# Side-chain swaps in a nanobody designed against a multi-ubiquitin domain-containing protein

The target was a multi-ubiquitin domain-containing protein from Micrococcales.

Target sequence: MSAEASKKPDNPSTYEIVVNGQLKEVPAATVTYASVGAIAFPEHAGNGDITFVITYRKAHEPKEGSLTEGGTVEVKHRGTVFNVTFTRRS

Starting nanobody (the binder), numbered sequentially along the chain: QVQLQESGGGLVQPGGSLRLSCAASGRLSSYAEVSWFRQAPGKEREFVATAVLRTGKIFYADSVQGRFTVSRDNAKNTVYLQMNSLKPEDTAVYYCAILGRRSGGGAKFYWGQGTQVTVSS

Folding the sequences together gives this model.
Amino acid sequence: MSAEASKKPDNPSTYEIVVNGQLKEVPAATVTYASVGAIAFPEHAGNGDITFVITYRKAHEPKEGSLTEGGTVEVKHRGTVFNVTFTRRS
Amino acid sequence: QVQLQESGGGLVQPGGSLRLSCAASGRLSSYAEVSWFRQAPGKEREFVATAVLRTGKIFYADSVQGRFTVSRDNAKNTVYLQMNSLKPEDTAVYYCAILGRRSGGGAKFYWGQGTQVTVSS
């Protein structure tokens, strides 16, 4: 039932990405390291003791790579895939 | 659930300034990010700025870098977008969005209805 009109601000032209095998929605093509980490592991969002390890594929140029802190990725409307793990800082 | 109210939009001449506000229903410190987006008629929604709330880092789109500034007032649970040196190209509906945590896990963007900014002579 995703046929609801795009007049509402919650989804008029969202981007569908895959994060750790799960379909997620983001509001614009530019996604940040912090956003992707929080989507994958919301319990670790903003946690300074956590470093996310993020790779992506099927994005806009560059089509694949690593997303590091301070970085962004330009995702396609559909099909961009992220794999996220994390480590604790010593 | 998160409720957001944008305000502060209006009509302004090129070179002018506006300050947008985004009032959130919860404490800002409990969210991962507060972001600003904009959408002009017939165009895709465009990233403007993001503030990572825990670290205080702010990222700007190249098109607004140096002209727009994000700030916040934690006591009022409000994020601001100060827009200076406005150009006709900045005309759009501006939305704030919060990346929040749902009860029971999971993260989701929430955003409001937007506020219209029109830059015209």

All structures and effects on binding were computed, and none was tested by experiment.

## Trial 1: F109W

In the starting design, which served as the first reference, Phe109 of the binder's CDR3 loop lay against target Val26 and Pro27. Predicted affinity for the F109W variant rose sharply, and it became the new reference.

Trp109 kept only the Pro27 contact, while binder Arg45 and Trp111 lost touch with target Pro12 and Thr14, respectively. The broad indole may have covered the proline ring better, although the contacts alone did not explain the gain.

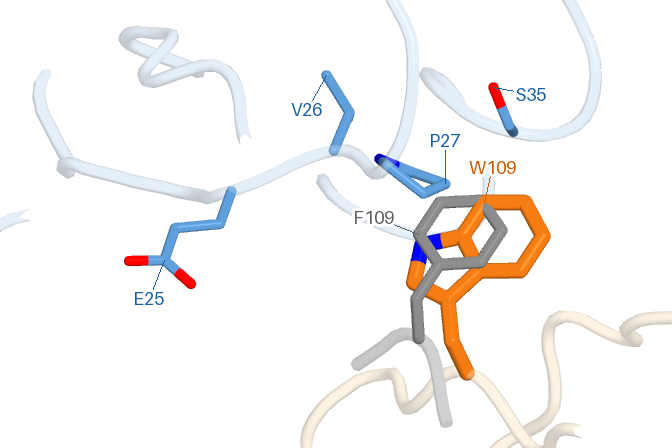
F109W near target Glu25, Val26, Pro27 and Ser35, with the old side chain in gray, the new one in orange and target residues in blue. In every panel, a dashed line is a polar contact in that particular model; the description keeps to bonds found in a majority of the models.

## Trial 2: K108Y

Binder Lys108, in CDR3, had no steady contact with the target. Following K108Y, predicted binding was reduced, and the swap was dropped.

Tyr108 reached Ser2 near the target's N-terminus, and the binder shifted. Its Glu33 gained a contact with target Ala34, while its Glu44 left target His77. Touching a probably flexible chain end appeared to offer little benefit.

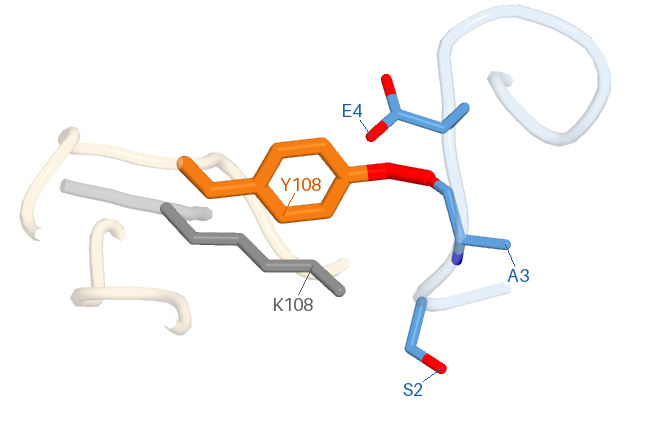
K108Y with target Ser2, Ala3 and Glu4.

## Trial 3: E33Q/W109M

Binder Glu33, in CDR1, rested on target Ser35, a helix residue, and hydrogen-bonded to its backbone. Binder Trp109 covered target Pro27. With E33Q/W109M on the binder, computed binding fell far below that of the reference, which was retained.

No reliable pose emerged. Removing the carboxylate or the aromatic ring could each have been costly, and the trial did not separate them.

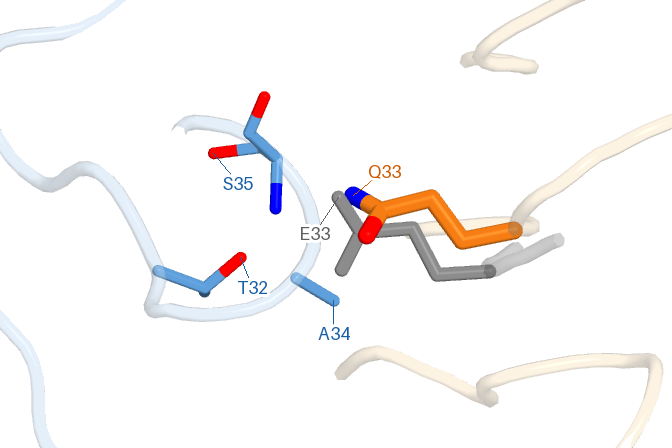
E33Q with target Thr32, Ala34 and Ser35.

## Trial 4: L99N

Leu99, in the binder's CDR3, packed against Ser35 and Ala38 of the target helix. After L99N, the binder was predicted to hold the target more loosely than the reference did, and the swap was discarded.

The pose moved, Asn99 only grazed target Ile39, and binder Glu33 lost its hydrogen bond to the Ser35 backbone. A polar amide was probably a poor substitute for leucine on this largely nonpolar patch.

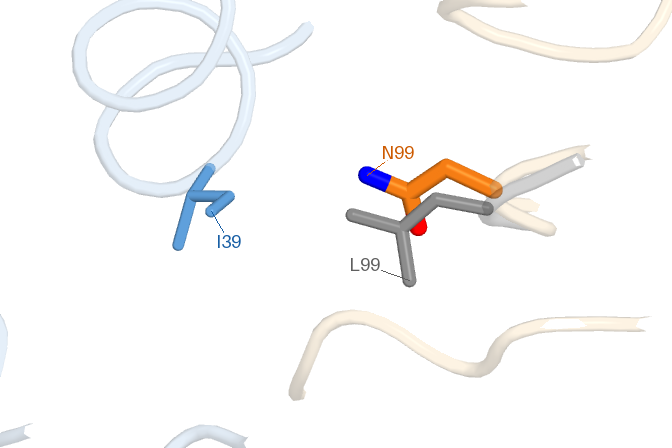
L99N near target Ile39, with the old binder laid onto the new pose.

## Trial 5: E33A/R54T

Binder Glu33 was hydrogen-bonded to the target's Ser35 backbone, and Arg54 in CDR2 lay along target Gly46 and Gly48. In this binder, E33A/R54T greatly reduced predicted binding, and neither swap was kept.

The complex could not be modeled with confidence. Both side chains had lost length and charge, so neither could be singled out, though this was the second pair to lose both Glu33 and a defined pose.

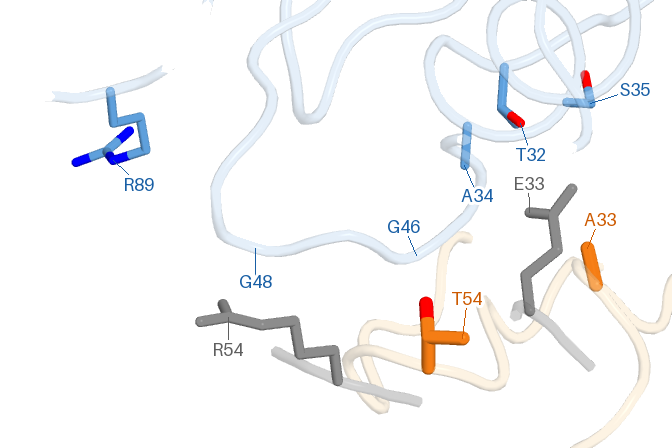
E33A/R54T with target Thr32, Ala34, Ser35, Gly46, Gly48 and Arg89.

## Trial 6: T50I

Binder Thr50, in CDR2, made only marginal contact with Thr32 on a target strand. Under T50I, computed affinity held about steady, and the reference was unchanged.

Ile50 packed against Thr32. Binder Phe59 gained contacts with target Thr32 and Thr72, and binder Arg54 formed a salt bridge with target Glu69, but Glu33 lost its bond to the Ser35 backbone. These gains and losses may have canceled.

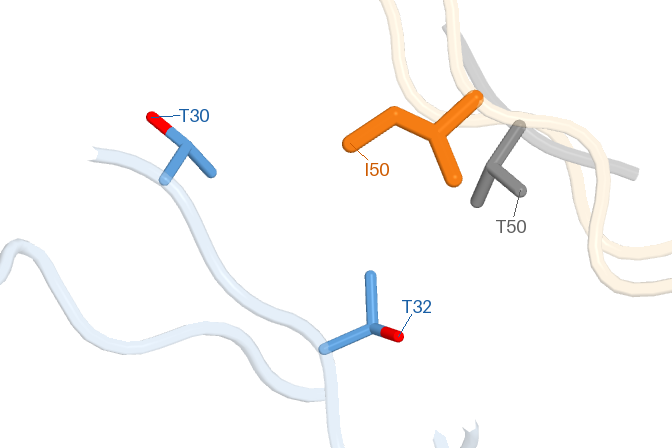
T50I with target Thr30 and Thr32.

## Trial 7: R54L/R101F

Binder Arg54 lay on target Gly46 and Gly48, and Arg101 in CDR3 lay on target Pro42 and Glu43. Predicted affinity for the R54L/R101F variant dropped steeply, and the pair was rejected.

Leu54 retained only Gly46 and Phe101 only Pro42, while binder Leu99 lost target Ala38. Long, positively charged side chains may have suited this region, with its exposed backbone and acidic Glu43, better than hydrophobic ones. The separate cost of each swap was unknown.

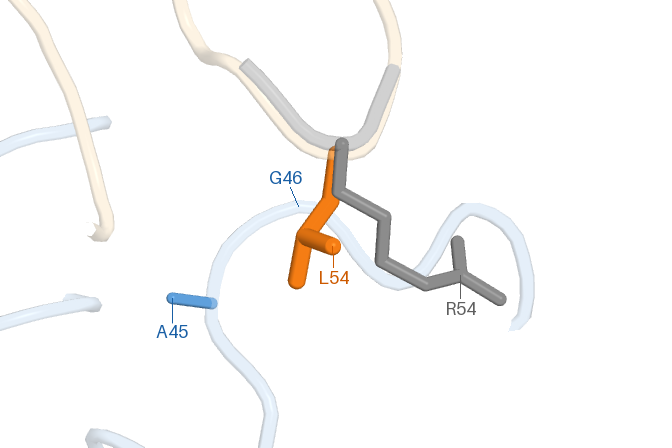
R54L near target Ala45 and Gly46, with the old binder laid onto the new pose.

## Trial 8: L53I/T55S

Neither Leu53 nor Thr55, both in the binder's CDR2, touched the target consistently. Following L53I/T55S, predicted binding was enhanced, and the variant became the reference.

Ile53 still made no steady contact, whereas Ser55 met target Gly46. Binder Glu33 gained a contact with Ala34 and another hydrogen bond to Ser35, and Trp109 bonded to the target's Glu25 backbone. Binder Glu44 lost His77, and Leu99 lost Ser35 and Ala38. The pair may have adjusted how the binder sat, but neither swap could be credited alone.

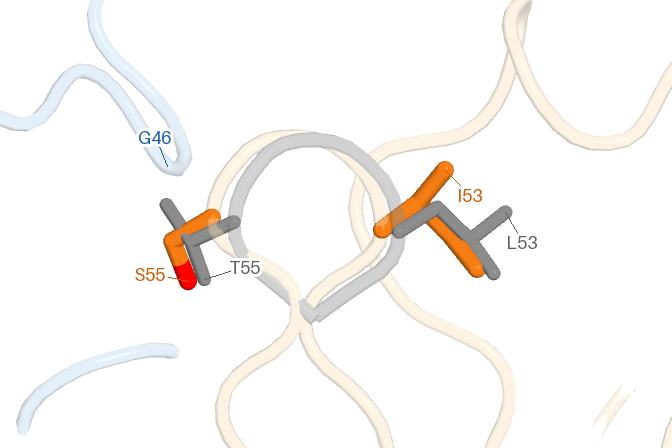
L53I/T55S near target Gly46, with the old binder laid onto the new pose.

## Trial 9: K108Y

In the updated reference, binder Lys108 still had no stable target contact. With K108Y on the binder, computed binding fell below the reference, and lysine was kept.

This time Tyr108 found no steady partner, and the only gain was between binder Arg101 and target Pro42. The contacts did not explain the decline, but its recurrence suggested that the N-terminal contact in trial 2 had been incidental.

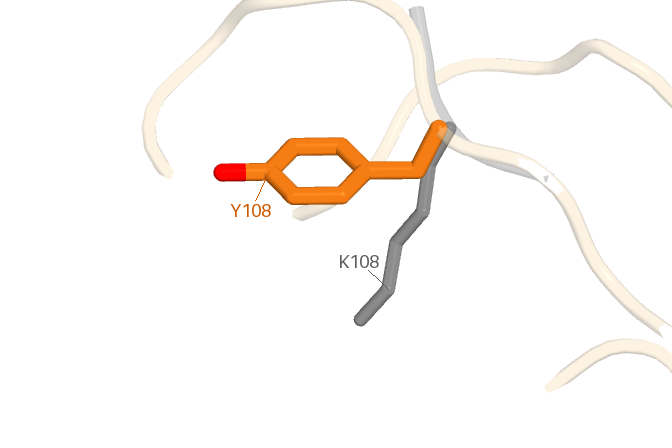
K108Y, with no target residue close enough to be drawn.

## Trial 10: F59Q

Binder Phe59, in CDR2, rested on target Thr32, Gly70 and Thr72. After F59Q, the binder was predicted to hold the target more tightly than the reference did, and the swap was carried forward.

Gln59 gave up Thr72, kept the other contacts and hydrogen-bonded to the Gly70 backbone. Glycine leaves its backbone accessible, which likely favored an amide over a phenyl ring unable to make that bond.

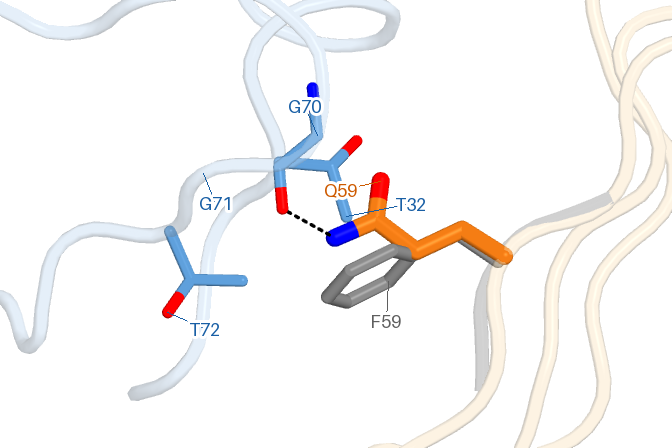
F59Q with target Thr32, Gly70, Gly71 and Thr72.

## Trial 11: Q59F/G100T

Binder Gln59 touched target Thr32 and bonded to the Gly70 backbone, while Gly100 in CDR3 had no steady contact. In this binder, Q59F/G100T reduced predicted binding, so the reference stood.

Phe59 touched only Gly70, without the hydrogen bond, and Thr100 added no contact. Binder Trp109 also lost its bond to target Glu25. Given trial 10, the return to phenylalanine could account for the decline, leaving the effect of G100T uncertain.

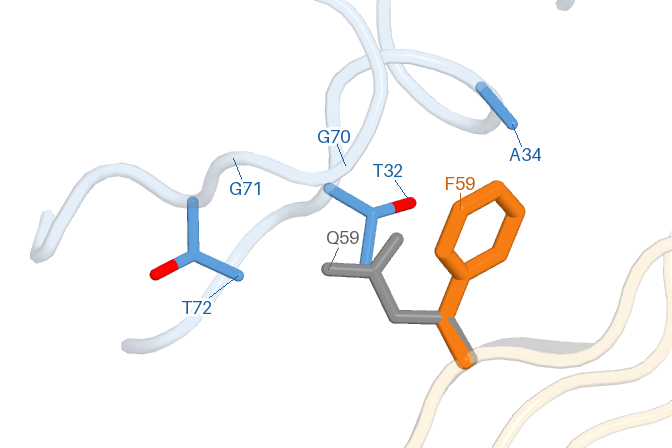
Q59F with target Thr32, Ala34, Gly70, Gly71 and Thr72.

## Trial 12: L99S

Binder Leu99 now packed against Ile39 of the target helix. Under L99S, computed affinity fell sharply, and leucine was retained.

Ser99 made no steady contact. Binder Ala32, Glu33 and Gln59 gained interactions with target Ala45, Thr32 and Gly71, respectively, but the bonds from Glu33 and Trp109 to the target backbone disappeared, as did the Ser55 contact with Gly46. Together with L99N, this suggested that position 99 needed nonpolar bulk to reach the helix.

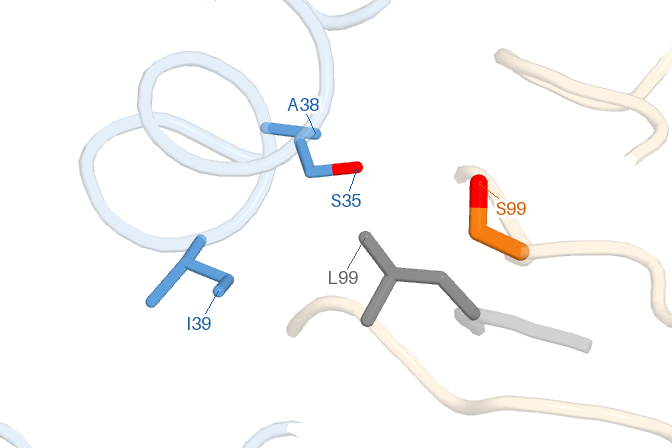
L99S with target Ser35, Ala38 and Ile39.

## Trial 13: V52Y

Binder Val52, in CDR2, lightly brushed target Ala34 and Gly46. Predicted affinity for the V52Y variant was far lower, and it was set aside.

No dependable pose was obtained. The light contact of valine may have reflected a narrow gap, too small for a tyrosine ring.

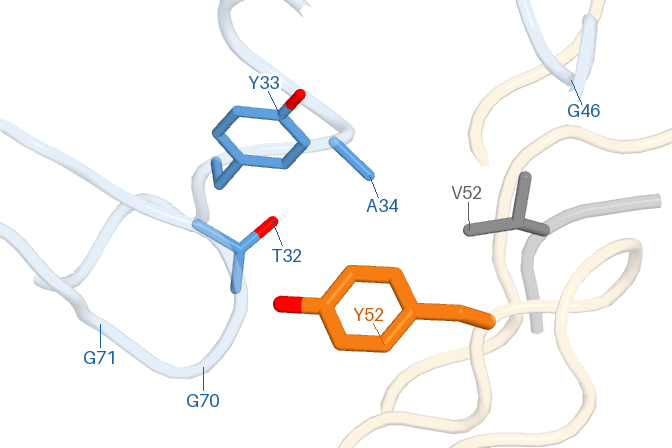
V52Y with target Thr32, Tyr33, Ala34, Gly46, Gly70 and Gly71.

## Trial 14: S30D

Binder Ser30, in CDR1, had no lasting contact with the target. Following S30D, predicted binding was essentially unaltered, and the swap was not adopted.

Asp30 also remained clear of the target, so the added charge presumably had nothing to attract or repel at close range.

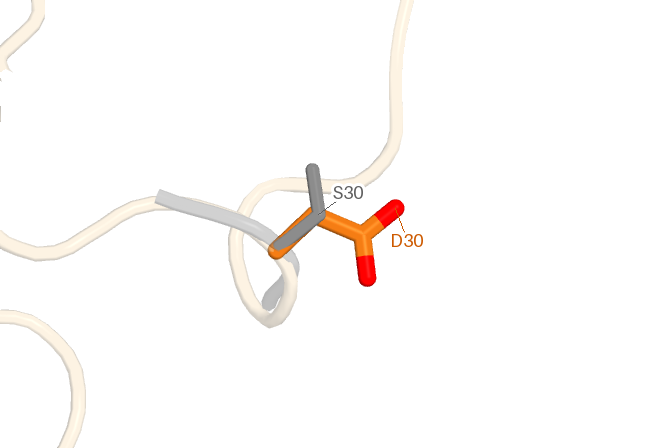
S30D, with no target residue near enough to be shown.

## Trial 15: I58T/Q59F

In the binder's CDR2, Ile58 made no steady contact, while Gln59 lay on target Thr32 and bonded to the Gly70 backbone. With I58T/Q59F on the binder, computed binding was weaker than for the reference, which stayed in place.

Thr58 did not engage the target, and Phe59 again lacked both the hydrogen bond and the Thr32 contact. This agreed with a preference for glutamine at 59 and revealed little about position 58.

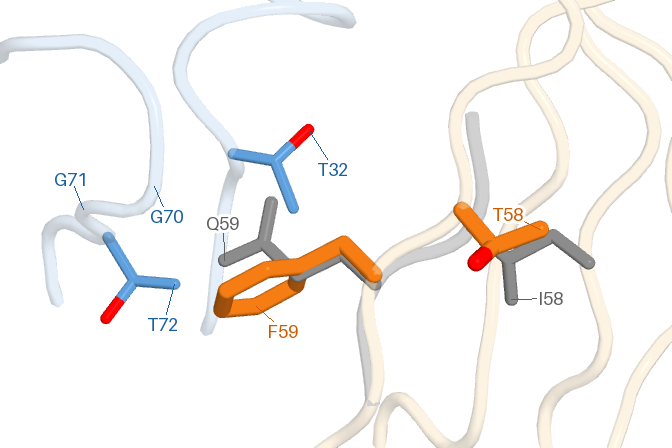
I58T/Q59F with target Thr32, Gly70, Gly71 and Thr72.

## Trial 16: V52F

Binder Val52 sat just within reach of target Ala34 and Gly46. After V52F, the binder was predicted to hold the target much more loosely than the reference did, and valine was kept.

As with tyrosine, the pose was unreliable. Phenylalanine lacks tyrosine's hydroxyl, so the bulk of the ring was the likely problem in both cases.

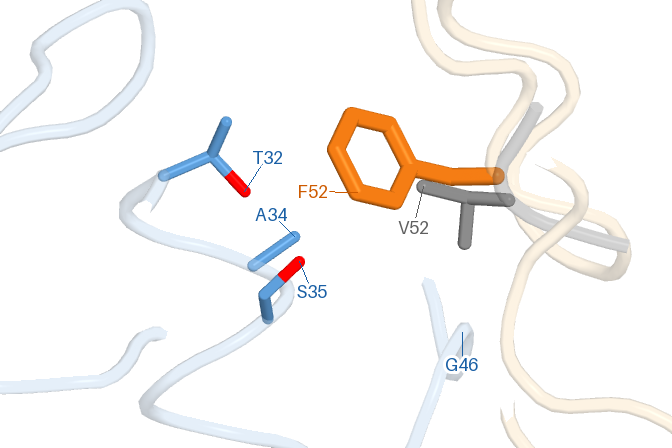
V52F with target Thr32, Ala34, Ser35 and Gly46.

## Trial 17: S55L

Binder Ser55 lay against Gly46 in a target loop. In this binder, S55L did not appreciably alter predicted binding, and serine remained.

Leu55 preserved the Gly46 contact. Binder Leu99 traded target Ile39 for Ala38, Arg101 traded Ala45 for Glu43, and Gln59 gained a bond to the Gly71 backbone while Glu33 lost one to Ser35. Position 55 appeared to have room for a larger side chain but no use for it.

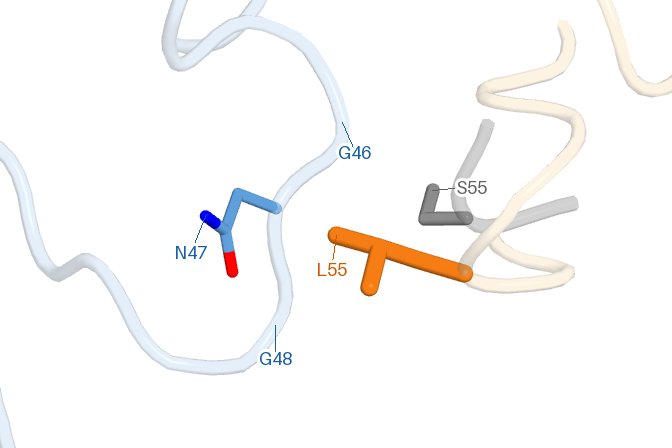
S55L with target Gly46, Asn47 and Gly48.

## Trial 18: E33W

Binder Glu33 touched target Ala34 and hydrogen-bonded to both the side chain and the backbone of Ser35. Under E33W, computed affinity went down steeply, and the swap was rejected.

Trp33 lay on Ser35 and Ala38 but made neither bond. Binder Gln59 gained a bond to target Gly71, while Arg101 lost Ala45 and Ala107 lost Ile39. This single swap supported what trials 3 and 5 had suggested: the start of the helix favored a carboxylate, which can accept hydrogen bonds from exposed backbone amides and a serine hydroxyl.

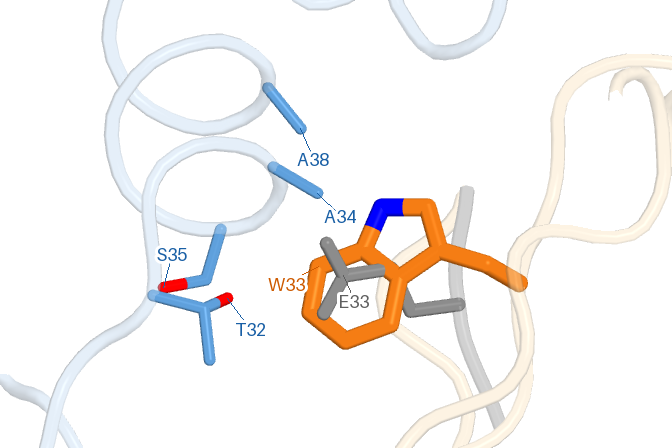
E33W with target Thr32, Ala34, Ser35 and Ala38.

## Final design and target preferences

The best design was the reference from trial 10, carrying L53I/T55S/F59Q/F109W. Its interface was modeled with confidence, and it was predicted to bind far better than the starting nanobody.

Final sequence: QVQLQESGGGLVQPGGSLRLSCAASGRLSSYAEVSWFRQAPGKEREFVATAVIRSGKIQYADSVQGRFTVSRDNAKNTVYLQMNSLKPEDTAVYYCAILGRRSGGGAKWYWGQGTQVTVSS

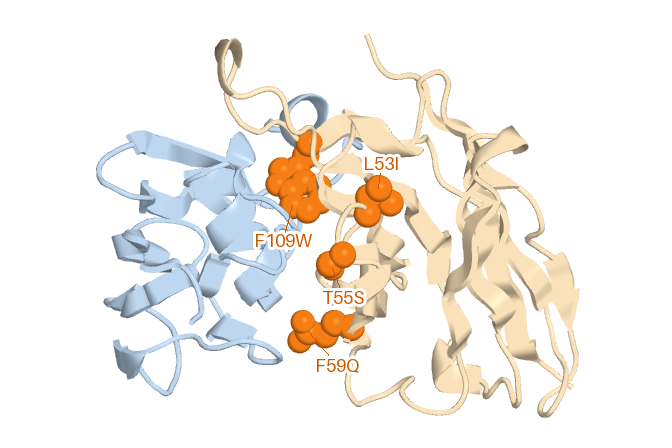
The final complex, with the target in pale blue, the binder in pale orange and side chains that differ from the start as orange spheres.

The predictions favored four main features in the binder. These were a glutamate at 33 bonding to target Ser35, a nonpolar leucine at 99 against the helix around Ile39, a tryptophan at 109 covering Pro27 and bonding to the Glu25 backbone, and a glutamine at 59 bonding to the Gly70 backbone. They also favored Ile53 with Ser55 and retention of Arg54 with Arg101, though each gain or loss was seen only for the pair.

Positions that were never varied completed the modeled interface. Binder Phe37, Arg45 and Trp111 surrounded target Pro27, Phe47 lay on Thr30 and Thr32, and Tyr95 met Pro12. Binder Glu44 bonded to Tyr15, Lys57 paired with Glu69, and Ala107 touched Ile39.

The predictions disfavored aromatic rings at binder position 52, small polar residues at 99, tyrosine at 108, phenylalanine at 59 and every tested variant lacking Glu33. S30D, T50I and S55L made little computed difference. Overall, the models favored hydrogen-bonding side chains at the target's exposed backbone and nonpolar ones at Pro27 and Ile39, with no reward for added bulk alone.